A phenylalanine on the first helix of the target, flanked by leucine and valine, anchors one end of the site studied here. The target is a rubrerythrin diiron-binding domain-containing protein from an unclassified Pelotomaculum, possibly a single domain of it, and the starting design was a three-helix minibinder of 84 residues. All structures and effects on binding came from computation, and none from experiment.

Target sequence: MPKLTQGELLNNVFKEAAHREKQREALFAHLSKTVRDTRLKAMFNDLARSSREHFKQLTGEMNNFNIKP

Starting design: MKEEVKEAFKELEEELEEKLEEYEEFKKKNKGKGNIVKALLDLMIIFLEYTLKKLKKVKAIIIKDDDDDEDVEILKEAIEFLKN

The first trial, Leu40Met + Ile61Tyr, was predicted to strengthen binding. Both positions lay on the binder's second helix, its main contact surface. Met40 packed against the target's Phe14, Glu61 and Met62, as leucine had. Tyr61 kept isoleucine's contacts with the target's Arg39, Leu40 and Met43, and also touched and hydrogen bonded to Asp37. A ring tipped with a hydroxyl plausibly suited this border between nonpolar and charged surface, although neither swap was tested alone. The binder's Asp65 lost its salt bridge to the target's Arg39, but the pair was carried forward.

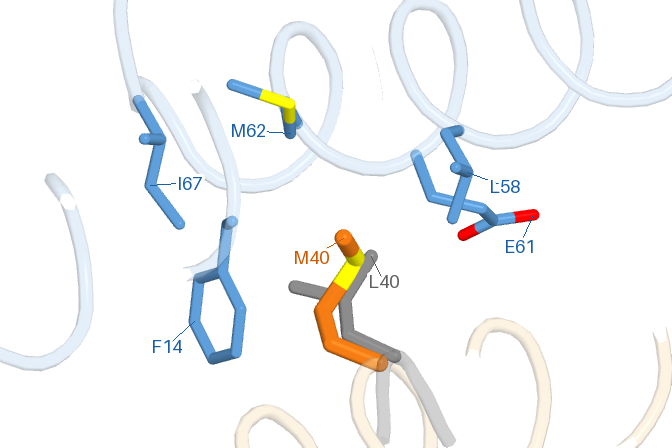
Leu40Met beside the target's Phe14, Glu61 and Met62, with the old side chain gray, the new one orange and target residues blue. Throughout, dashed lines are the polar contacts of just the one model drawn; the text counts only contacts that most of the models share.

Phe26Asn + Ile74Leu, in the second trial, was predicted to be neutral and was not kept. On the first helix, asparagine gave up phenylalanine's packing on the target's Val13 and only grazed Leu10. On the third, leucine retained the target's Thr34 but lost Leu31 and Val35. A new salt bridge from the binder's Glu15 to the target's Arg20 may have offset these losses.

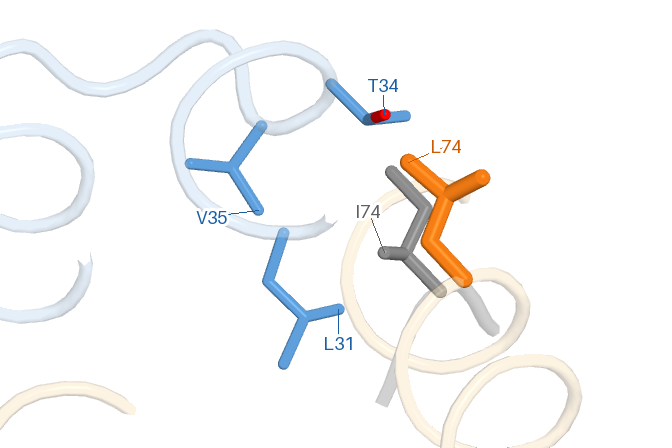
Ile74Leu near the target's Leu31, Thr34 and Val35.

In the third trial, Ala78Ile + Phe81Leu ranked about level with the best design so far, which stayed unchanged. Both original residues had touched the target's Leu27, and Ala78 also Leu31, whereas neither replacement made a steady contact. This stretch of the third helix apparently contributed little.

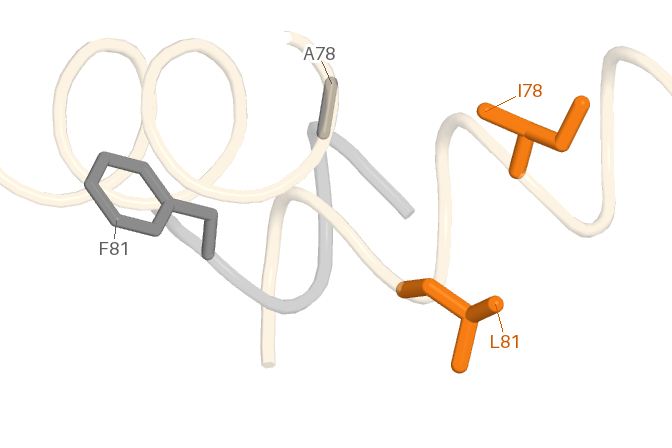
Ala78Ile + Phe81Leu, with the old binder laid onto the new pose and no target residue near enough to draw.

The fourth trial, Leu43Phe + Ile62Val, left the design no more or less likely to bind, by the model, and was set aside. Leucine had only brushed the target's Leu58 and Glu61, while the larger phenylalanine rested on Glu61. Valine, a carbon shorter than isoleucine, still reached the target's Leu40.

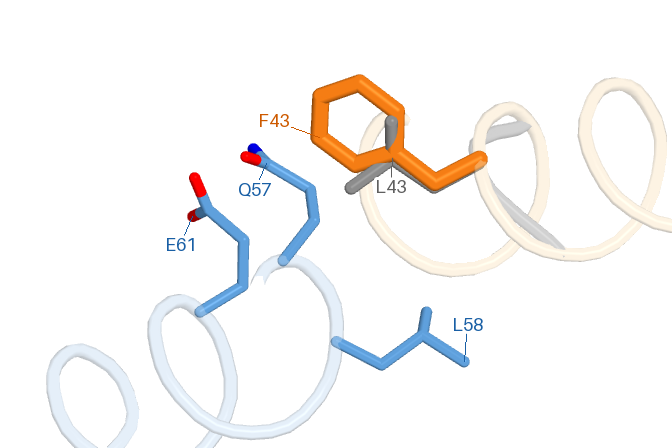
Leu43Phe beside the target's Gln57, Leu58 and Glu61.

With Phe26Ile + Asn30Gln, the fifth trial outperformed the best design so far in silico and replaced it. Ile26 packed on the target's Val13, as phenylalanine had. Gln30, in the loop after the first helix, lost asparagine's hydrogen bond to the target's Gln6 and most of its contact with Leu10. The gains lay elsewhere: the binder's Glu15 paired with the target's Arg20, Tyr23 met Val13, and Met40 exchanged Met62 for Phe65. The swaps may have let the first helix settle more closely, though their separate shares were unknown.

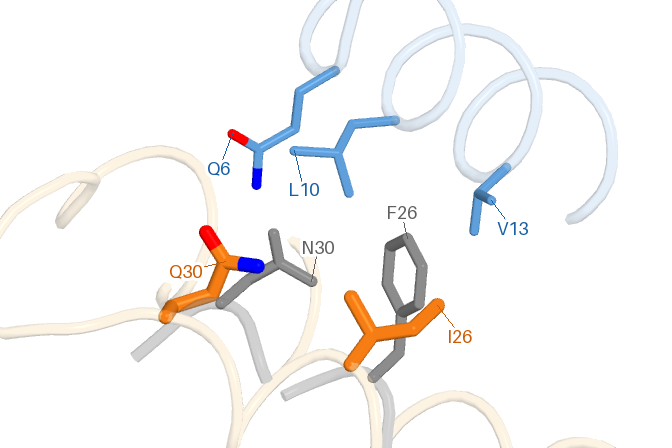
Phe26Ile + Asn30Gln near the target's Gln6, Leu10 and Val13.

Glu15Val + Ile26Ala ranked far worse in the sixth trial, and the complex could no longer be placed with confidence. Valine could not reproduce glutamate's salt bridge to the target's Arg20, and alanine offered less surface to Val13. Since asparagine had earlier been tolerated at position 26, the lost charge was the likelier cause, though this remained an inference.

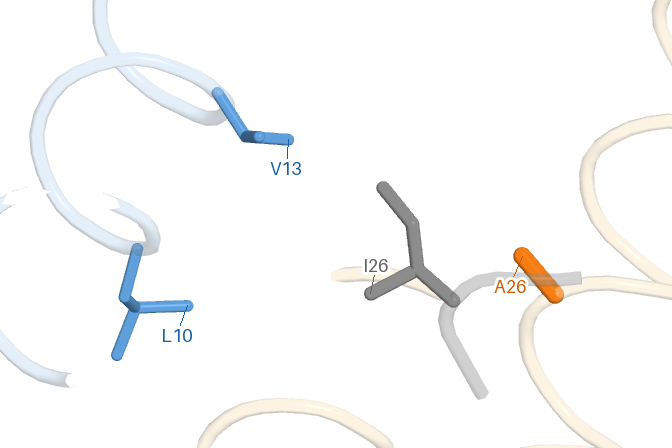
Ile26Ala near the target's Leu10 and Val13.

The seventh trial, Tyr23Lys + Glu77His, was predicted to be strongly deleterious. Lys23 preserved tyrosine's contact with the target's Val13 and added a salt bridge to Glu16. His77 skimmed the target's Leu27 and Leu31, where glutamate had made no steady contact. However, the binder's Leu16, Leu41 and Leu43 left the target's Arg24, Phe14 and Leu58, respectively, suggesting that an extra charge pair could not repay disturbed packing.

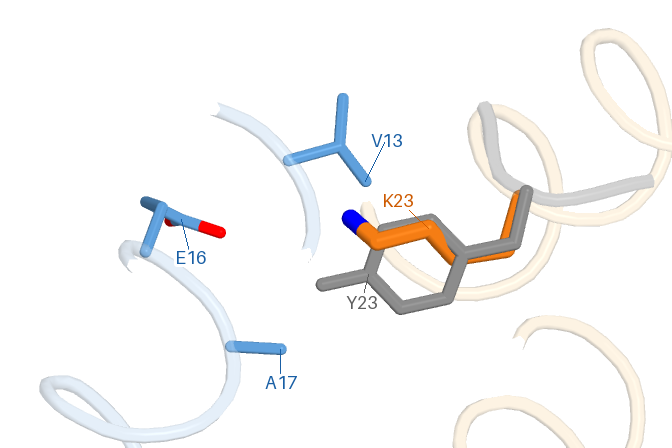
Tyr23Lys beside the target's Val13, Glu16 and Ala17.

Glu15Val + Met40Leu, the eighth trial, made the design much less likely to bind, by the model. Val15 had no steady partner in place of the target's Arg20. Leu40 held on to the target's Phe14 and Glu61 but not Phe65, and the binder's Phe47 slipped off Leu58. This second loss with Val15 supported a role for the salt bridge without isolating it.

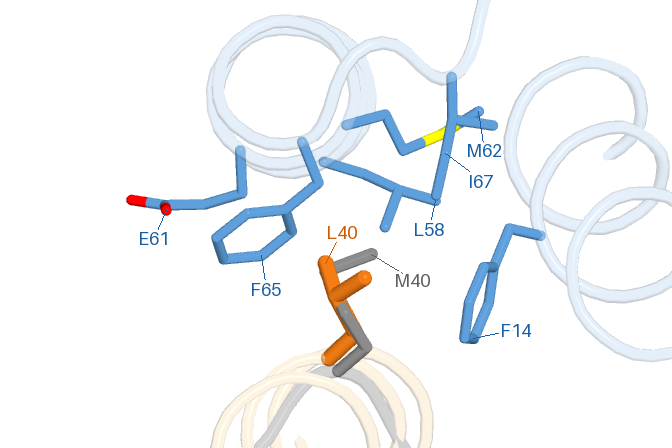
Met40Leu among the target's Phe14, Glu61, Met62 and Phe65.

In the ninth trial, Leu16Ser + Lys19Arg was predicted to weaken binding. Leucine had lain against the target's Arg24, whose long side chain offers nonpolar surface, and the small serine made no lasting contact. Lysine had packed on the target's Arg20 and formed a salt bridge with Glu16. Arginine did neither, retaining only the presumably unfavorable closeness to Arg20's positive charge.

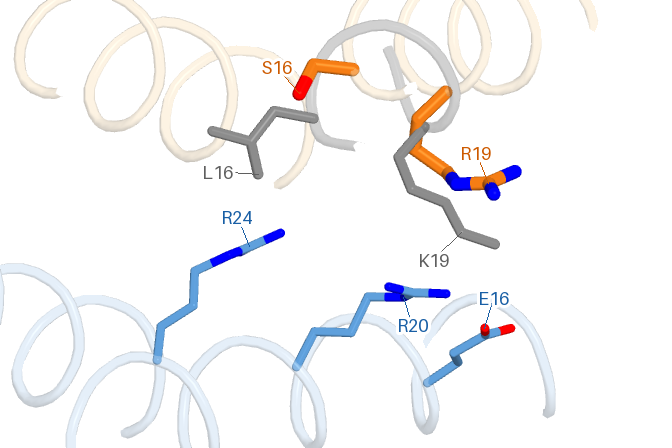
Leu16Ser + Lys19Arg facing the target's Glu16, Arg20 and Arg24.

The tenth trial, Leu41Met + Leu55Glu, underperformed badly in silico. Position 41 shifted from the target's Phe14 to Val13. Glu55 still touched the target's Phe28 and gained a salt bridge to Arg24, but it placed a charge against an aromatic ring that leucine had covered. Either change could have been costly, and the binder's Tyr50 also lost the target's His54.

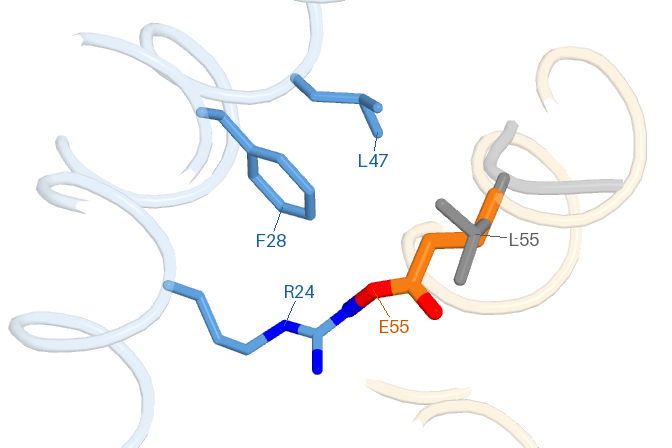
Leu55Glu among the target's Arg24, Phe28 and Leu47.

Lys54Glu + Glu77Val ranked far worse in the eleventh trial, yielding no reliable arrangement of the two chains. Lys54 had packed on the target's Leu47 and, in the starting design, had paired with Asp46, which glutamate might repel. Glu77 had no steady target contact, yet both of its replacements accompanied large losses, so an indirect role could not be excluded.

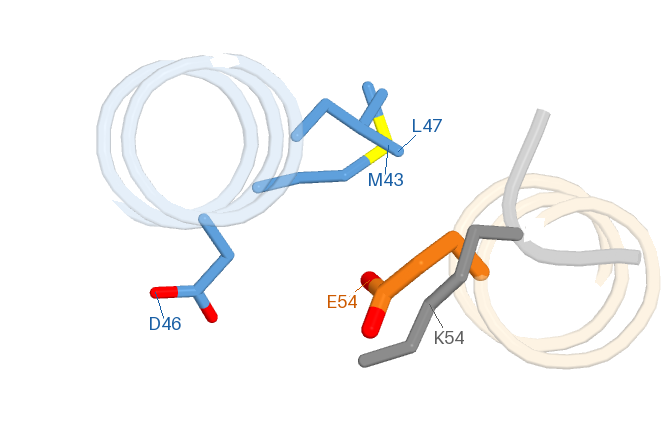
Lys54Glu near the target's Met43, Asp46 and Leu47.

For Leu41Trp + Phe47Ile, the twelfth trial, the model predicted much weaker binding. The bulky tryptophan met the target's Leu10 and Val13 instead of Phe14, which methionine at this position had also abandoned. Ile47 kept the target's His54 and Leu58 but lacked phenylalanine's reach to Gln57. The binder's Leu16, Lys19 and Ile26 all lost packing, suggesting a displaced first helix.

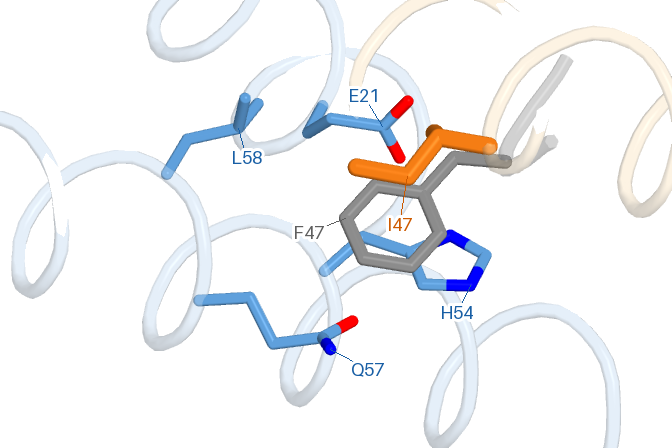
Phe47Ile beside the target's His54, Gln57 and Leu58.

The thirteenth trial, Leu12Ser + Val37Pro, was predicted to be deleterious. Serine lost only a glancing contact with the target's Leu27, and proline packed on Leu10 as valine had, so the direct contacts explained little. Elsewhere the binder's Glu15 and Lys19 lost their interactions with the target's Arg20, and Leu16 left Arg24, perhaps because the swaps altered how the binder's helices sat together.

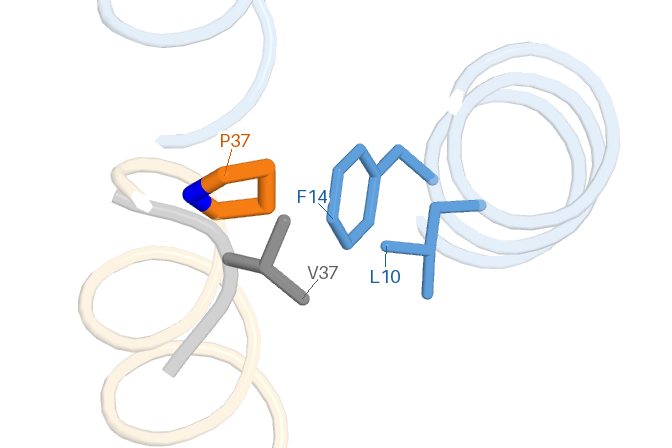
Val37Pro next to the target's Leu10 and Phe14.

Met40Lys + Tyr61Trp underperformed in silico in the fourteenth trial. Lys40 retained the target's Phe14 but lost Glu61 and Phe65, bringing a charge into a largely nonpolar patch. Tryptophan covered the same target residues as tyrosine without the hydrogen bond to Asp37, consistent with a role for the hydroxyl.

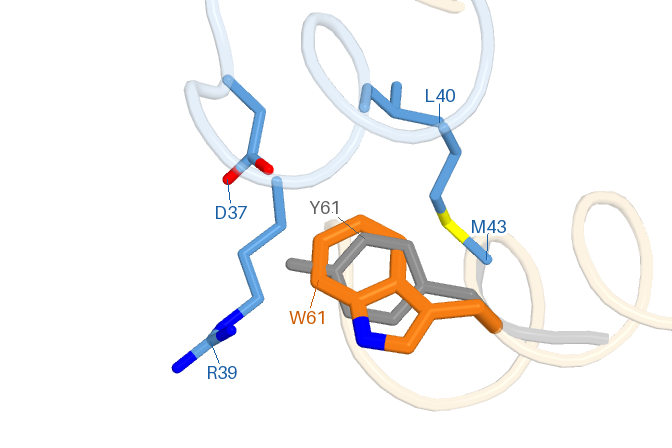
Tyr61Trp against the target's Asp37, Arg39, Leu40 and Met43.

In the fifteenth trial, Met40Leu + Met44Tyr was predicted to weaken binding sharply. This time Leu40 kept all of methionine's partners. Tyr44 stayed on the target's Phe14 but traded Ala17 for Leu58, while the binder's Leu43 lost that same leucine. A rigid ring may have fitted less well than a flexible methionine, although the contacts changed little for so large a loss.

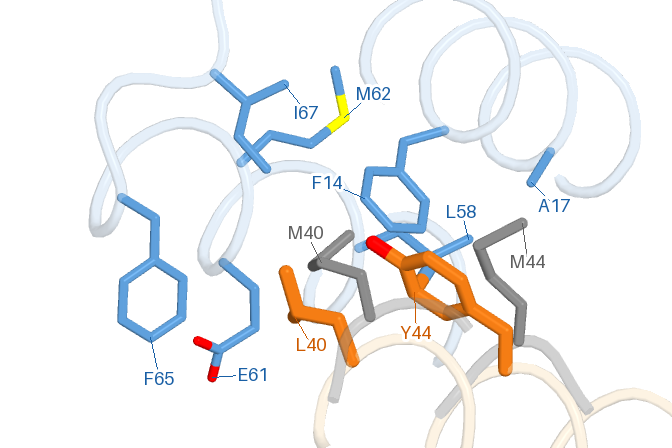
Met40Leu + Met44Tyr around the target's Phe14, Ala17, Leu58 and Phe65.

The sixteenth trial, Met44Phe + Phe47Ile, also ranked far worse. Phe44 added the target's Val13 and Leu58 to methionine's contacts with Phe14 and Ala17, while Ile47 again missed Gln57. The binder's Leu16, Lys19 and Ile26 lost their packing just as in the twelfth trial, which pointed to the shared Phe47Ile swap, though crowding at position 44 may have contributed.

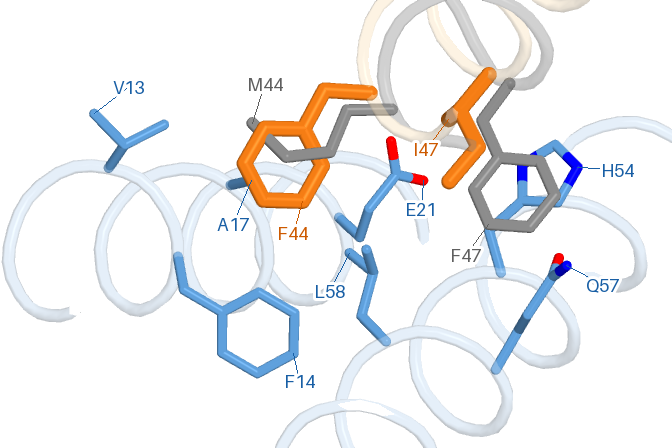
Met44Phe + Phe47Ile among the target's Phe14, Ala17, His54 and Leu58.

Tyr50Asn + Ala78Ser, the seventeenth trial, was predicted to be neutral and was not retained. Tyrosine had rested on the target's Ser50 and His54, whereas asparagine only just reached His54. Serine packed on the target's Leu31, which alanine had merely grazed. Both positions appeared tolerant of small polar side chains.

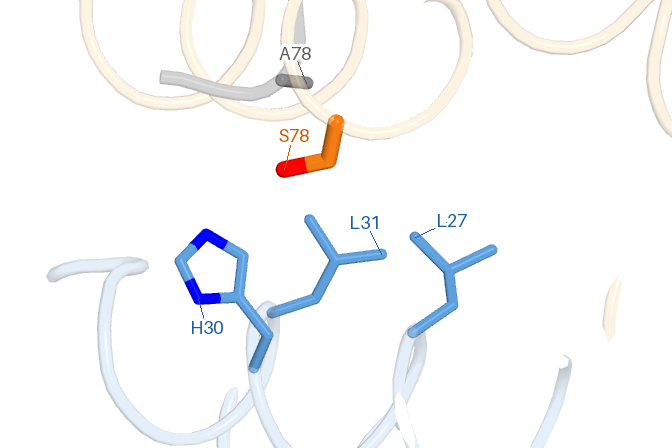
Ala78Ser near the target's Leu27, His30 and Leu31, with the old binder laid onto the new pose.

In the eighteenth trial, Met40Lys + Met44Gly left the design less likely to bind, by the model. Lys40 now packed on the target's Leu10, Phe14 and Phe65 and formed a salt bridge with Glu61. Glycine, which has no side chain and tends to loosen helices, gave up the target's Phe14 and Ala17, and the binder's Leu41 also left Phe14. Uncovering that ring probably outweighed the new charge pair.

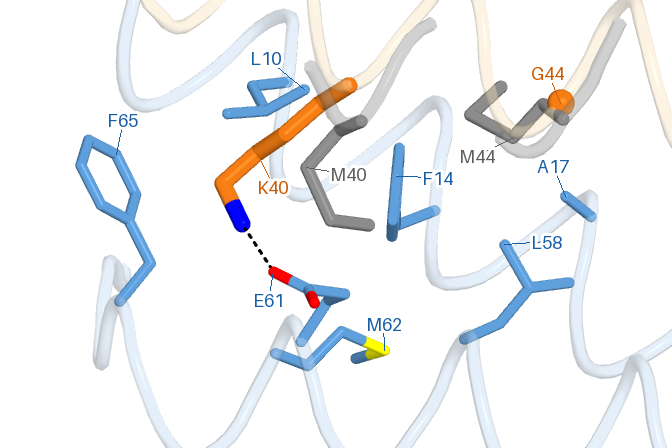
Met40Lys + Met44Gly around the target's Phe14, Ala17, Glu61 and Phe65.

The nineteenth trial, Leu55Ala + Val58Thr, ranked worse. Alanine lost leucine's hold on the target's Phe28 and came only faintly into contact with Leu47. Threonine, similar in shape to valine, still packed on the target's Met43 and Phe44 but brought a hydroxyl to their nonpolar surface. Both swaps plausibly thinned the hydrophobic contact.

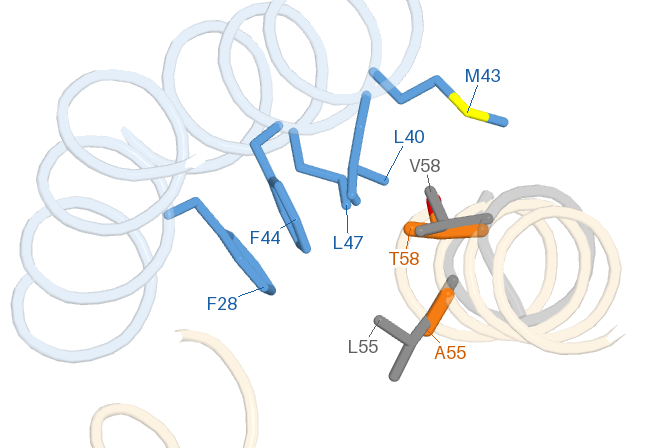
Leu55Ala + Val58Thr facing the target's Phe28, Met43, Phe44 and Leu47.

The best design overall was that of the fifth trial, carrying Phe26Ile + Asn30Gln + Leu40Met + Ile61Tyr. It ranked far better than the starting design, and its interface was predicted with confidence.

Final design: MKEEVKEAFKELEEELEEKLEEYEEIKKKQKGKGNIVKAMLDLMIIFLEYTLKKLKKVKAYIIKDDDDDEDVEILKEAIEFLKN

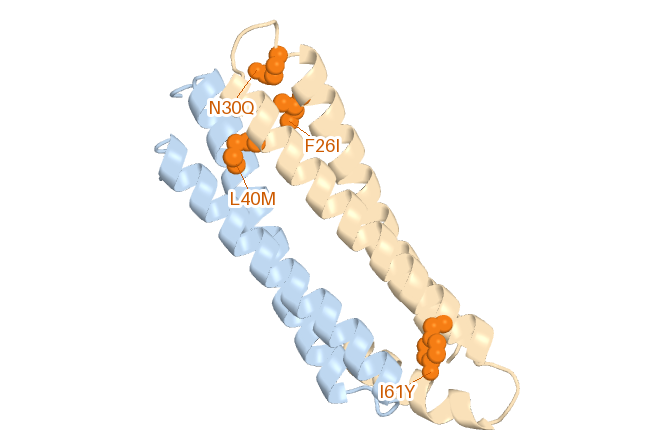
The whole final complex, with the target pale blue, the binder pale orange and side chains that differ from the start as orange spheres.

Taken together, and bearing in mind that swaps were only tested in pairs, the predictions favored a largely nonpolar second helix on the binder. Met40, Leu41 and Met44 surrounded the target's Phe14, aromatic Phe47 spanned His54, Gln57 and Leu58, Leu55 covered Phe28, and Val58 met Met43 and Phe44. At the end of this strip, the binder's Tyr61 combined packing with a hydrogen bond to the target's Asp37. On the first helix, the predictions favored an acidic residue at 15 facing the target's Arg20, leucine at 16 against Arg24, lysine at 19 near Glu16, and Tyr23 and Ile26 over Val13. The binder's positions 43, 50, 62, 74, 78 and 81 tolerated the replacements tried.

The predictions disfavored designs with rings or glycine at binder position 44, larger residues at 41, isoleucine at 47, an acid at 54, or charges at 40 and 55. Above all, they argued against gaining a salt bridge or extra local contact at the expense of the surrounding nonpolar fit.